A loop phenylalanine, next to a leucine and near a stretch of helix, marked the binding site on this SRPBCC family protein from a Candidatus Rokubacteria bacterium.

Target sequence: MPPLSHCVTAECAVPARRAYAFLADGLEVGRWALGSFAASKVGRNLFRGRSLFDGTDVLYRPVGDAARLIVDYHVGTKPQALAPRVMARVVPGEATGRDKGSCLVTLVAWRDASMSEARWERLVACHEVEIRLVQALLAEGKGP

Starting nanobody (VHH): EVQLVESGGGLVQAGGSLRLSCVASGITNDIYVRAWYRQPPGNERDWVATIIQDTPFYADSVKGRFTVSRDNAKNTLYLQMNSLEPEDTATYYCWDMYSQIWGQGTLVTVSS

A model of the two together, with the target as the first chain:
Amino acid sequence: MPPLSHCVTAECAVPARRAYAFLADGLEVGRWALGSFAASKVGRNLFRGRSLFDGTDVLYRPVGDAARLIVDYHVGTKPQALAPRVMARVVPGEATGRDKGSCLVTLVAWRDASMSEARWERLVACHEVEIRLVQALLAEGKGP
Amino acid sequence: EVQLVESGGGLVQAGGSLRLSCVASGITNDIYVRAWYRQPPGNERDWVATIIQDTPFYADSVKGRFTVSRDNAKNTLYLQMNSLEPEDTATYYCWDMYSQIWGQGTLVTVSS
């Protein structure tokens, strides 16, 4: 049975609201999302990045819910046909017995029904490193 | 400052081999996402290969012929290109995801 989703989580040494703000910032997405790197803003809450794997443009709209600390990423090649295939969820550190100045960040991807096994394996490998990029970039935001 | 410098390009006959190097400086983290792209004359950049930590991914056109690898002690990414064909002629660029930097490129010309 092929998997229908992939989840990956990292602990981040920043308060949950800061992690949420970073994840919800469409320009910052280009610093950690390998399928949508080199981001630029092309409309109201609409961004364009490039796929590291073919150089094509990808459009995305981060749809944030600050009360729930969730960002749904609507992704596609046309603004009218974006689909919510990726999500980020932030959990405050104190909610799981951790430091108040920390949080957990989970990235979730849902496998499209037409996606080949090879493409799915690539997505999984990307998410495994993207969560580490998020962790590292947030930590550097506290740097000198 | 972060810099990437490609080298190892040159003129080679079809069927030959080259090894490209991309030396990085100024990178301060252990998250390793790098890619090779190539730009054929008069065309846009095409993806060649990506390495995520130690796991490589390749474009179908080079799979089985090209191998990407890294040497962390030298902060160097390699592209071993075997069984070269004239359509492999291009300027080859490396890219580092964390720093968001391209190198300046190295030219590979494959003659028939």
């Amino acid at each position: 049975m092929p998997p229908l989703s992939h989840c990956v989580t990292a602990e981040c040494a920043v308060p949950a609201r800061r992690a949420y703000a970073f994840l919800a910032d469409g320009l910052e997405v280009g610093r950690w999302a390998l399928g949508s790197f080199a981001a630029s803003k092309v409309g109201r809450n609409l961004f364009r990045g490039r796929s590291l794997f073919d150089g094509t443009d990808v459009l995305y709209r981060p749809v944030g819910d600050a009360a729930r600390l969730i960002v749904d990423y609507h992704v596609g090649t046309k603004p009218q046909a974006l689909a919510p295939r990726v999500m980020a969820r932030v959990v405050p550190g104190e909610a799981t017995g951790r430091d108040k100045g920390s949080c957990l960040v989970t990235l979730v991807a849902w496998r499209d029904a037409s996606m080949s096994e090879a493409r799915w394996e690539r997505l999984v490998a990307c998410h495994e490193v993207e969560i580490r990029l998020v962790q590292a970039l947030l930590a550097e935001g506290k740097g000198p | 400052e972060v810099q990437l410098v490609e080298s190892g390009g040159g003129l080679v006959q079809a069927g030959g081999s080259l090894r490209l190097s991309c030396v990085a400086s100024g990178i301060t983290n252990d998250i390793y996402v790098r890619a090779w792209y190539r730009q054929p004359p008069g065309n846009e950049r095409d993806w060649v290969a990506t390495i995520i930590q130690d796991t490589p991914f390749y474009a179908d056109s080079v799979k089985g012929r090209f191998t990407v690898s890294r040497d962390n002690a030298k902060n160097t990414l390699y592209l071993q290109m075997n069984s070269l064909e004239p359509e492999d002629t291009a300027t080859y660029y490396c890219w580092d995801m964390y720093s968001q930097i391209w190198g300046q490129g190295t030219l590979v010309t494959v003659s028939s």

All structures and verdicts on binding came from computation, and none was measured. Numbering is sequential along each chain, not by an antibody scheme. Each step mutated the reference, meaning the best design so far.

## Step 1: F57→L

F57→L in CDR2 left predicted binding about the same. The phenylalanine had rested against target R122; leucine kept that contact and also reached target F53. An aromatic ring seemed dispensable here, but the mutation was not kept.

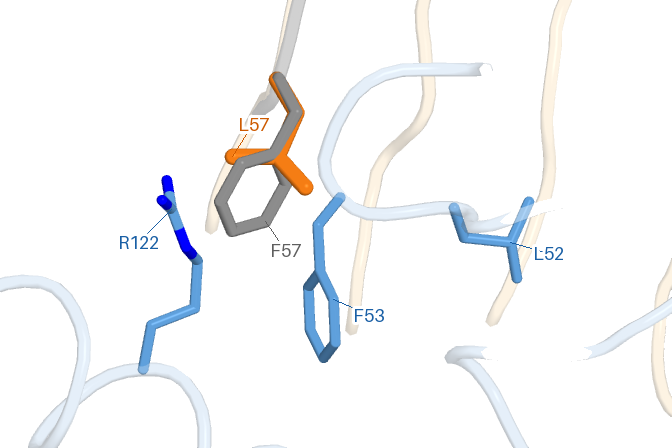
F57→L near target L52, F53 and R122, with the old binder laid onto the new pose (old side chain gray, new orange, target blue). Each close-up shows one of several predicted models, with close polar atoms joined by dashes; the discussion ignores those that don't recur across predictions.

## Step 2: A35→L

A35→L in CDR1 gave a comparable predicted binder and was set aside. Both side chains touched only target L52, so the extra bulk found no new partner, although binder M97 picked up target L133.

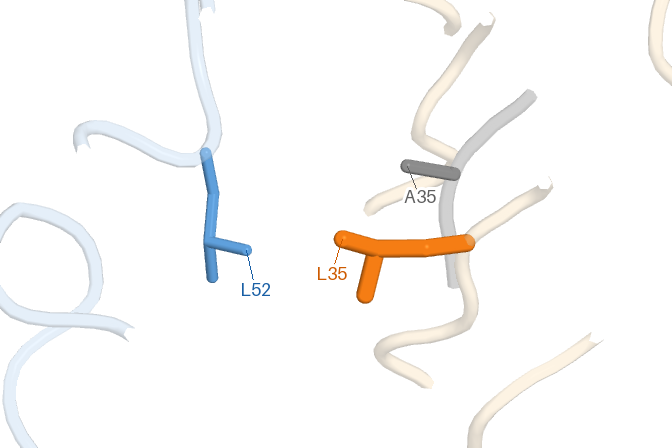
A35→L beside target L52.

## Step 3: N29→H, I52→V, M97→H, Y98→F

Together, N29→H, I52→V, M97→H and Y98→F made neither a better nor a poorer predicted binder, and the reference stood. Binder position 29 had no stable contact either way, and valine kept isoleucine's contacts with target L34, F53 and V129.

In CDR3, M97 had lain against target R31, W32, A33, L34 and F37. Histidine gave up W32 and A33, reached target L52 and hydrogen-bonded to the backbone of target G30 and R31. Binder F98 retained tyrosine's packing but lacked the hydroxyl that bonded to target E140. Gains and losses may have cancelled.

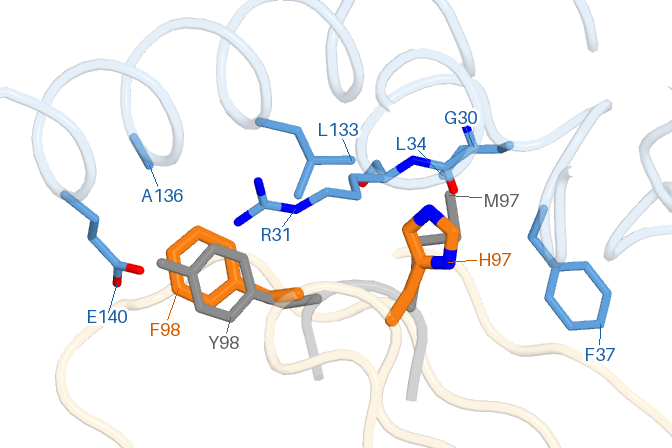
M97→H and Y98→F among target G30, R31, L34, F37, L133, A136 and E140.

## Step 4: N29→H, Y32→P, I52→V, M97→Q

A poorer predicted binder came from combining N29→H, Y32→P, I52→V and M97→Q. Binder Q97 bonded to the backbone of target G30 and R31 but lost methionine's packing, and binder V52 no longer met target F53. In CDR1, H29 stayed unengaged, P32 grazed target R132, and the D30 backbone gained a hydrogen bond to that arginine. Lost packing or proline's constraint on the loop could have been responsible, but neither was isolated.

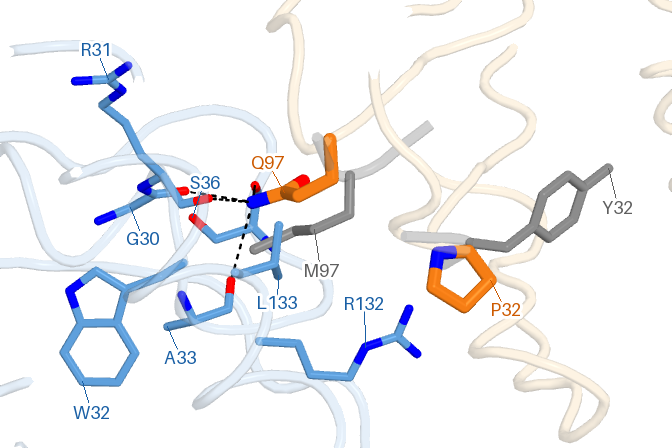
M97→Q and Y32→P with target G30, R31, W32, A33, S36, R132 and L133.

## Step 5: V33→F

With V33→F in CDR1, the design became a far poorer predicted binder. Valine had sat against target L34 and V129; phenylalanine kept L34 but traded V129 for target L52 and F53. Binder T50, I52 and W95 lost contact with target L52, L34 and F37, respectively, suggesting that the ring crowded its neighbours.

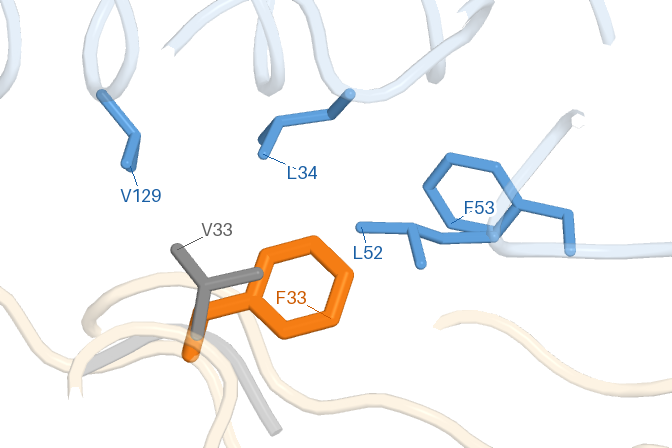
V33→F amid target L34, L52, F53 and V129.

## Step 6: Y98→S

Y98→S in CDR3 produced a poorer predicted binder. Tyrosine had covered L133, A136, L137 and E140 along a target helix and hydrogen-bonded to E140. Serine held none of these, and binder T50 also lost target L52. Since phenylalanine had been tolerated among the mutations of step 3, the ring probably mattered more than the hydroxyl.

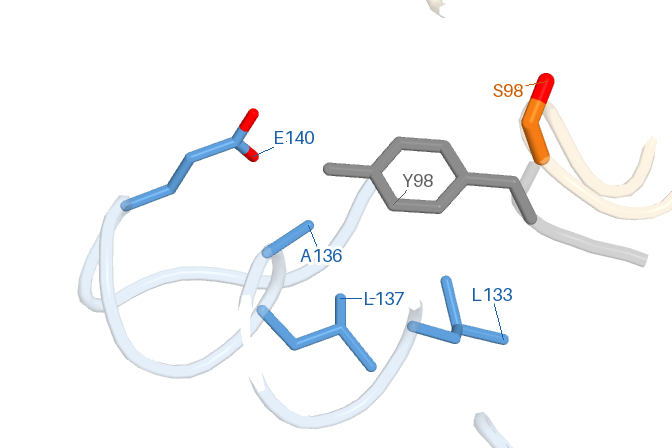
Y98→S facing target L133, A136, L137 and E140.

## Step 7: T50→I

The CDR2 mutation T50→I made a poorer predicted binder. Threonine and isoleucine both touched target L52 and F53, so the contacts did not explain the decline. Hydrophobic neighbours were no guarantee that a more hydrophobic side chain would help.

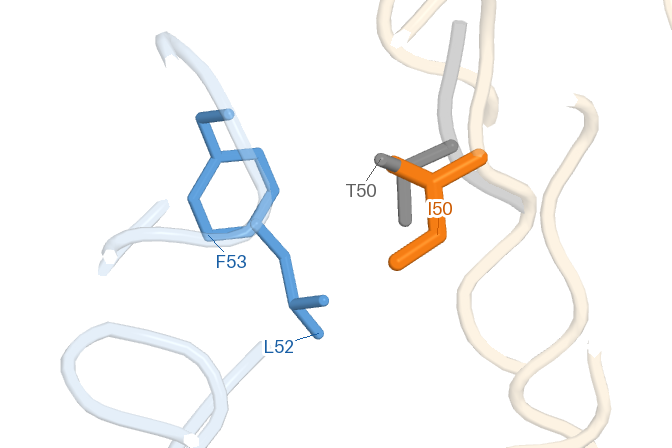
T50→I beside target L52 and F53.

## Step 8: I52→Y

The design carrying I52→Y in CDR2 was a poorer predicted binder than the reference. Tyrosine kept target V129 and reached A125, but left target L34 and F53. Its long, rigid ring may have fitted badly in the hydrophobic patch that isoleucine had spanned.

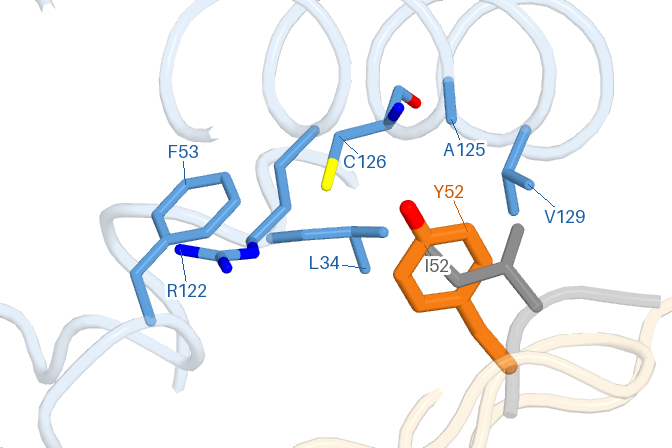
I52→Y with target L34, F53, R122, A125, C126 and V129.

## Step 9: T50→M, I52→V, F57→P, M97→I

Combining T50→M, I52→V, F57→P and M97→I yielded a much poorer predicted binder. The original residues had covered much of the site, including target L34, F37, L52, F53 and R122. The variant could not be placed reliably on the target, so its contacts were unknown and no single mutation could be blamed.

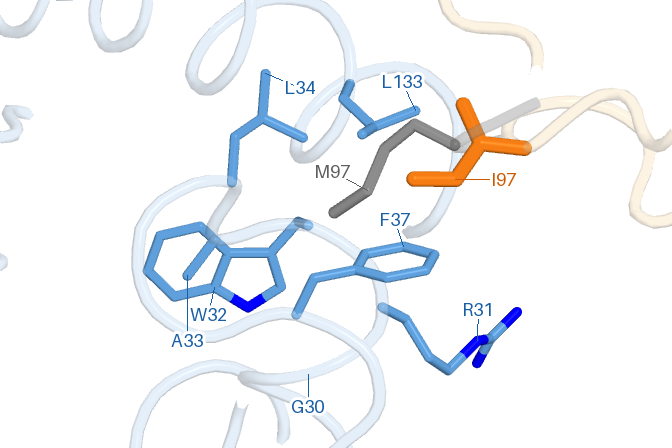
M97→I with target G30, R31, W32, A33, L34, F37 and L133.

## Step 10: I52→K

I52→K made the nanobody a far poorer predicted binder. It adopted a different pose, in which lysine bonded to the backbone of target G30 and A33 and touched L34, abandoning target F53 and V129. The cost of burying a charge in that hydrophobic patch plausibly drove the move.

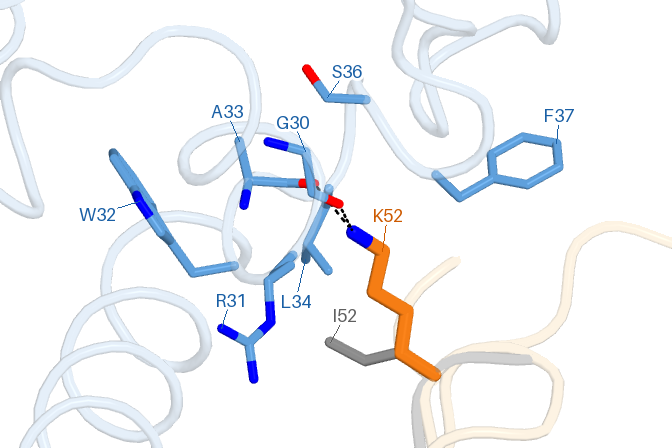
I52→K near target G30, A33, L34 and F37, with the old binder laid onto the new pose.

## Step 11: I31→E

A far poorer predicted binder resulted from I31→E in CDR1. Isoleucine had leaned on target R132 and L133, whereas the variant had no dependable placement. Glutamate might have seemed a natural partner for the arginine, but this position apparently needed a nonpolar surface.

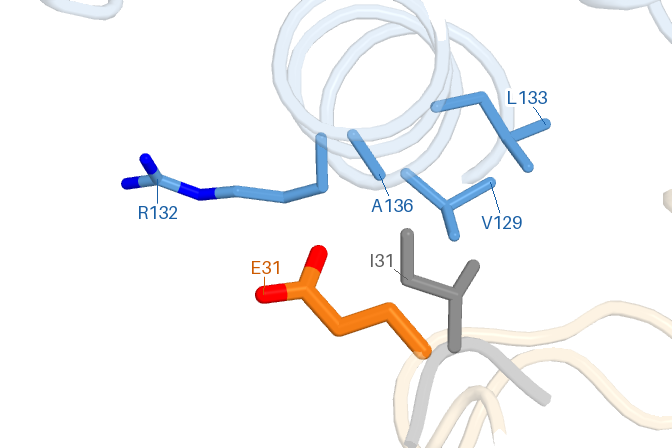
I31→E near target V129, R132, L133 and A136, with the variant laid onto the earlier design's pose.

## Step 12: Q100→F

Q100→F in CDR3 probably made a poorer predicted binder. A hydrogen bond to the backbone of target G30 gave way to packing against target G30 and A38, while binder Y98 lost target L137. The new packing may not have repaid those losses. The starting design remained the reference.

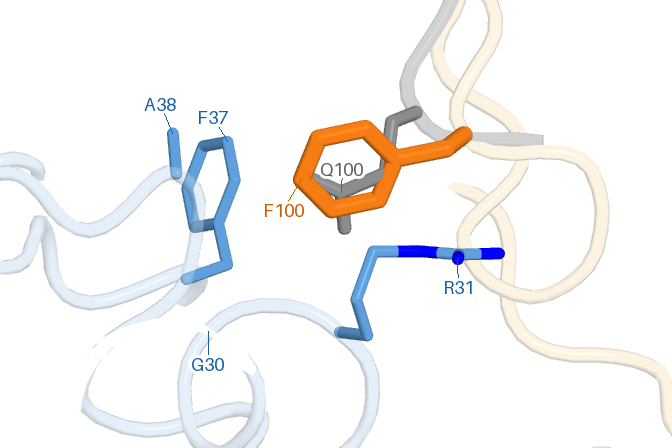
Q100→F beside target G30, R31, F37 and A38.

## Step 13: I52→M

I52→M gave a better predicted binder, which became the reference. Methionine preserved the contacts with target L34, F53 and V129 and extended to A125 and C126 on the target helix. Flexible and uncharged, it seemed able to follow the patch in a way that tyrosine and lysine had not.

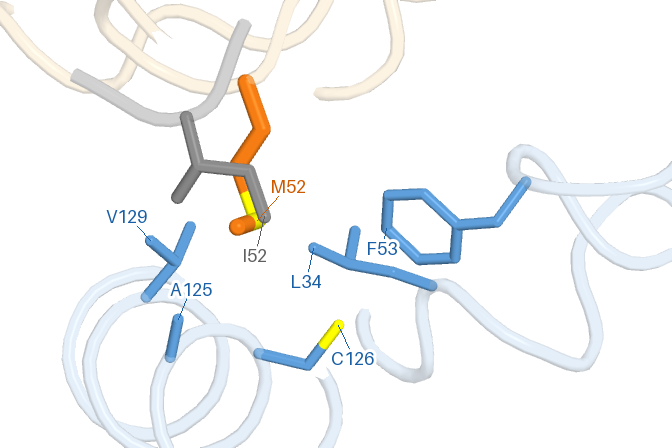
I52→M among target L34, F53, A125, C126 and V129.

## Step 14: T55→I

Adding T55→I in CDR2 left the design level with the new reference as a predicted binder. Threonine had made no lasting contact, and isoleucine only brushed target A125, apparently too little to matter. The mutation was not retained at this step.

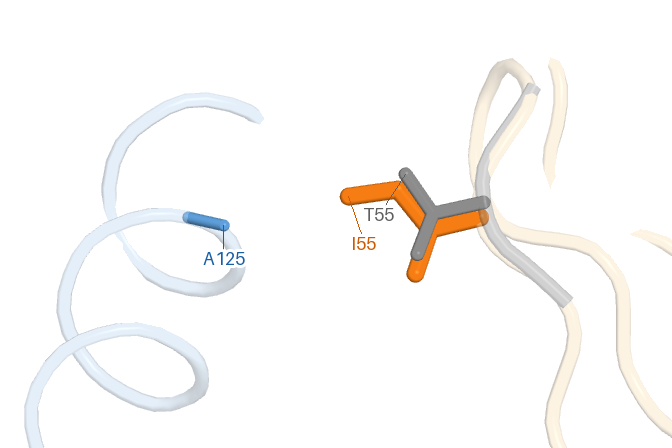
T55→I near target A125.

## Step 15: M52→V, Q53→E, T55→I, M97→H

M52→V, Q53→E, T55→I and M97→H together made a better predicted binder, and all were kept. Binder Q53 had only skimmed target V129, whereas E53 formed a salt bridge with target R132. Binder H97 exchanged packing against target W32 and F37 for hydrogen bonds to the backbone of target G30 and R31. Binder V52 held just target L34 and V129, and I55 lightly touched target R122 and A125.

Nearby, the backbone of binder P56 gained a hydrogen bond to target R122, and binder F57 reached target L52 and C126. Binder W47 lost its bond to the target L52 backbone and its contacts with target F53 and D54. Only Q53→E had not appeared earlier, which made the salt bridge an attractive explanation, but no variant isolated it.

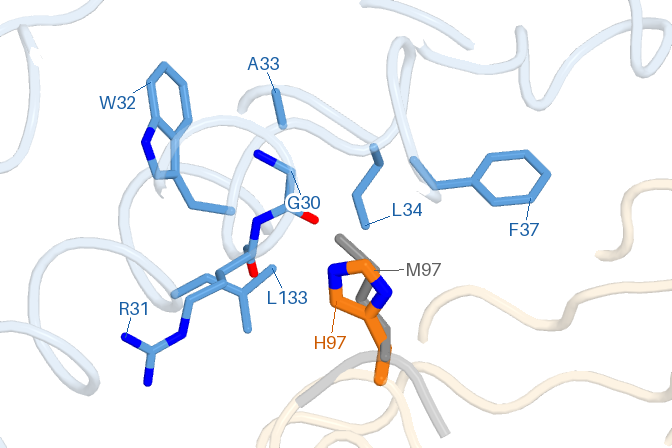
M97→H among target G30, R31, W32, A33, L34, F37 and L133.

## What the target favored

The design from step 15 was the best overall and a far better predicted binder than the start, with a confidently modelled interface. It carried I52→V, Q53→E, T55→I and M97→H.

Final sequence: EVQLVESGGGLVQAGGSLRLSCVASGITNDIYVRAWYRQPPGNERDWVATIVEDIPFYADSVKGRFTVSRDNAKNTLYLQMNSLEPEDTATYYCWDHYSQIWGQGTLVTVSS

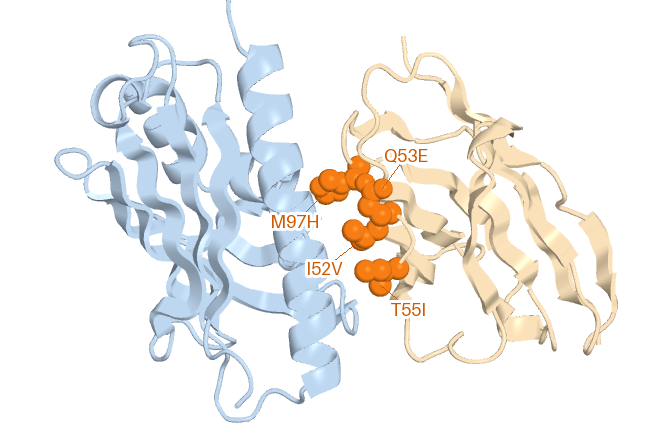
The final complex, with the target pale blue, the binder pale orange and side chains that differ from the start as orange spheres.

The predictions favored a closely fitted hydrophobic centre: nonpolar binder I31 against target R132 and L133, compact V33 on target L34, and an aromatic ring at binder 98 along the target helix from L133 to E140. Binder position 52 suited a nonpolar, nonaromatic side chain against target L34 and V129, either methionine alone or valine within the final combination. Binder T50 and F57 covered the target loop at L52 and F53.

Around that centre, the best design paired binder D30 and E53 with target R132, binder D46 with target R50, and binder H97 with the backbone of target G30 and R31, although none of these was tested alone. In the binder, the predictions disfavored glutamate at 31, lysine at 52, bulky rings at 33 or 52, isoleucine at 50, serine at 98 and probably phenylalanine at 100.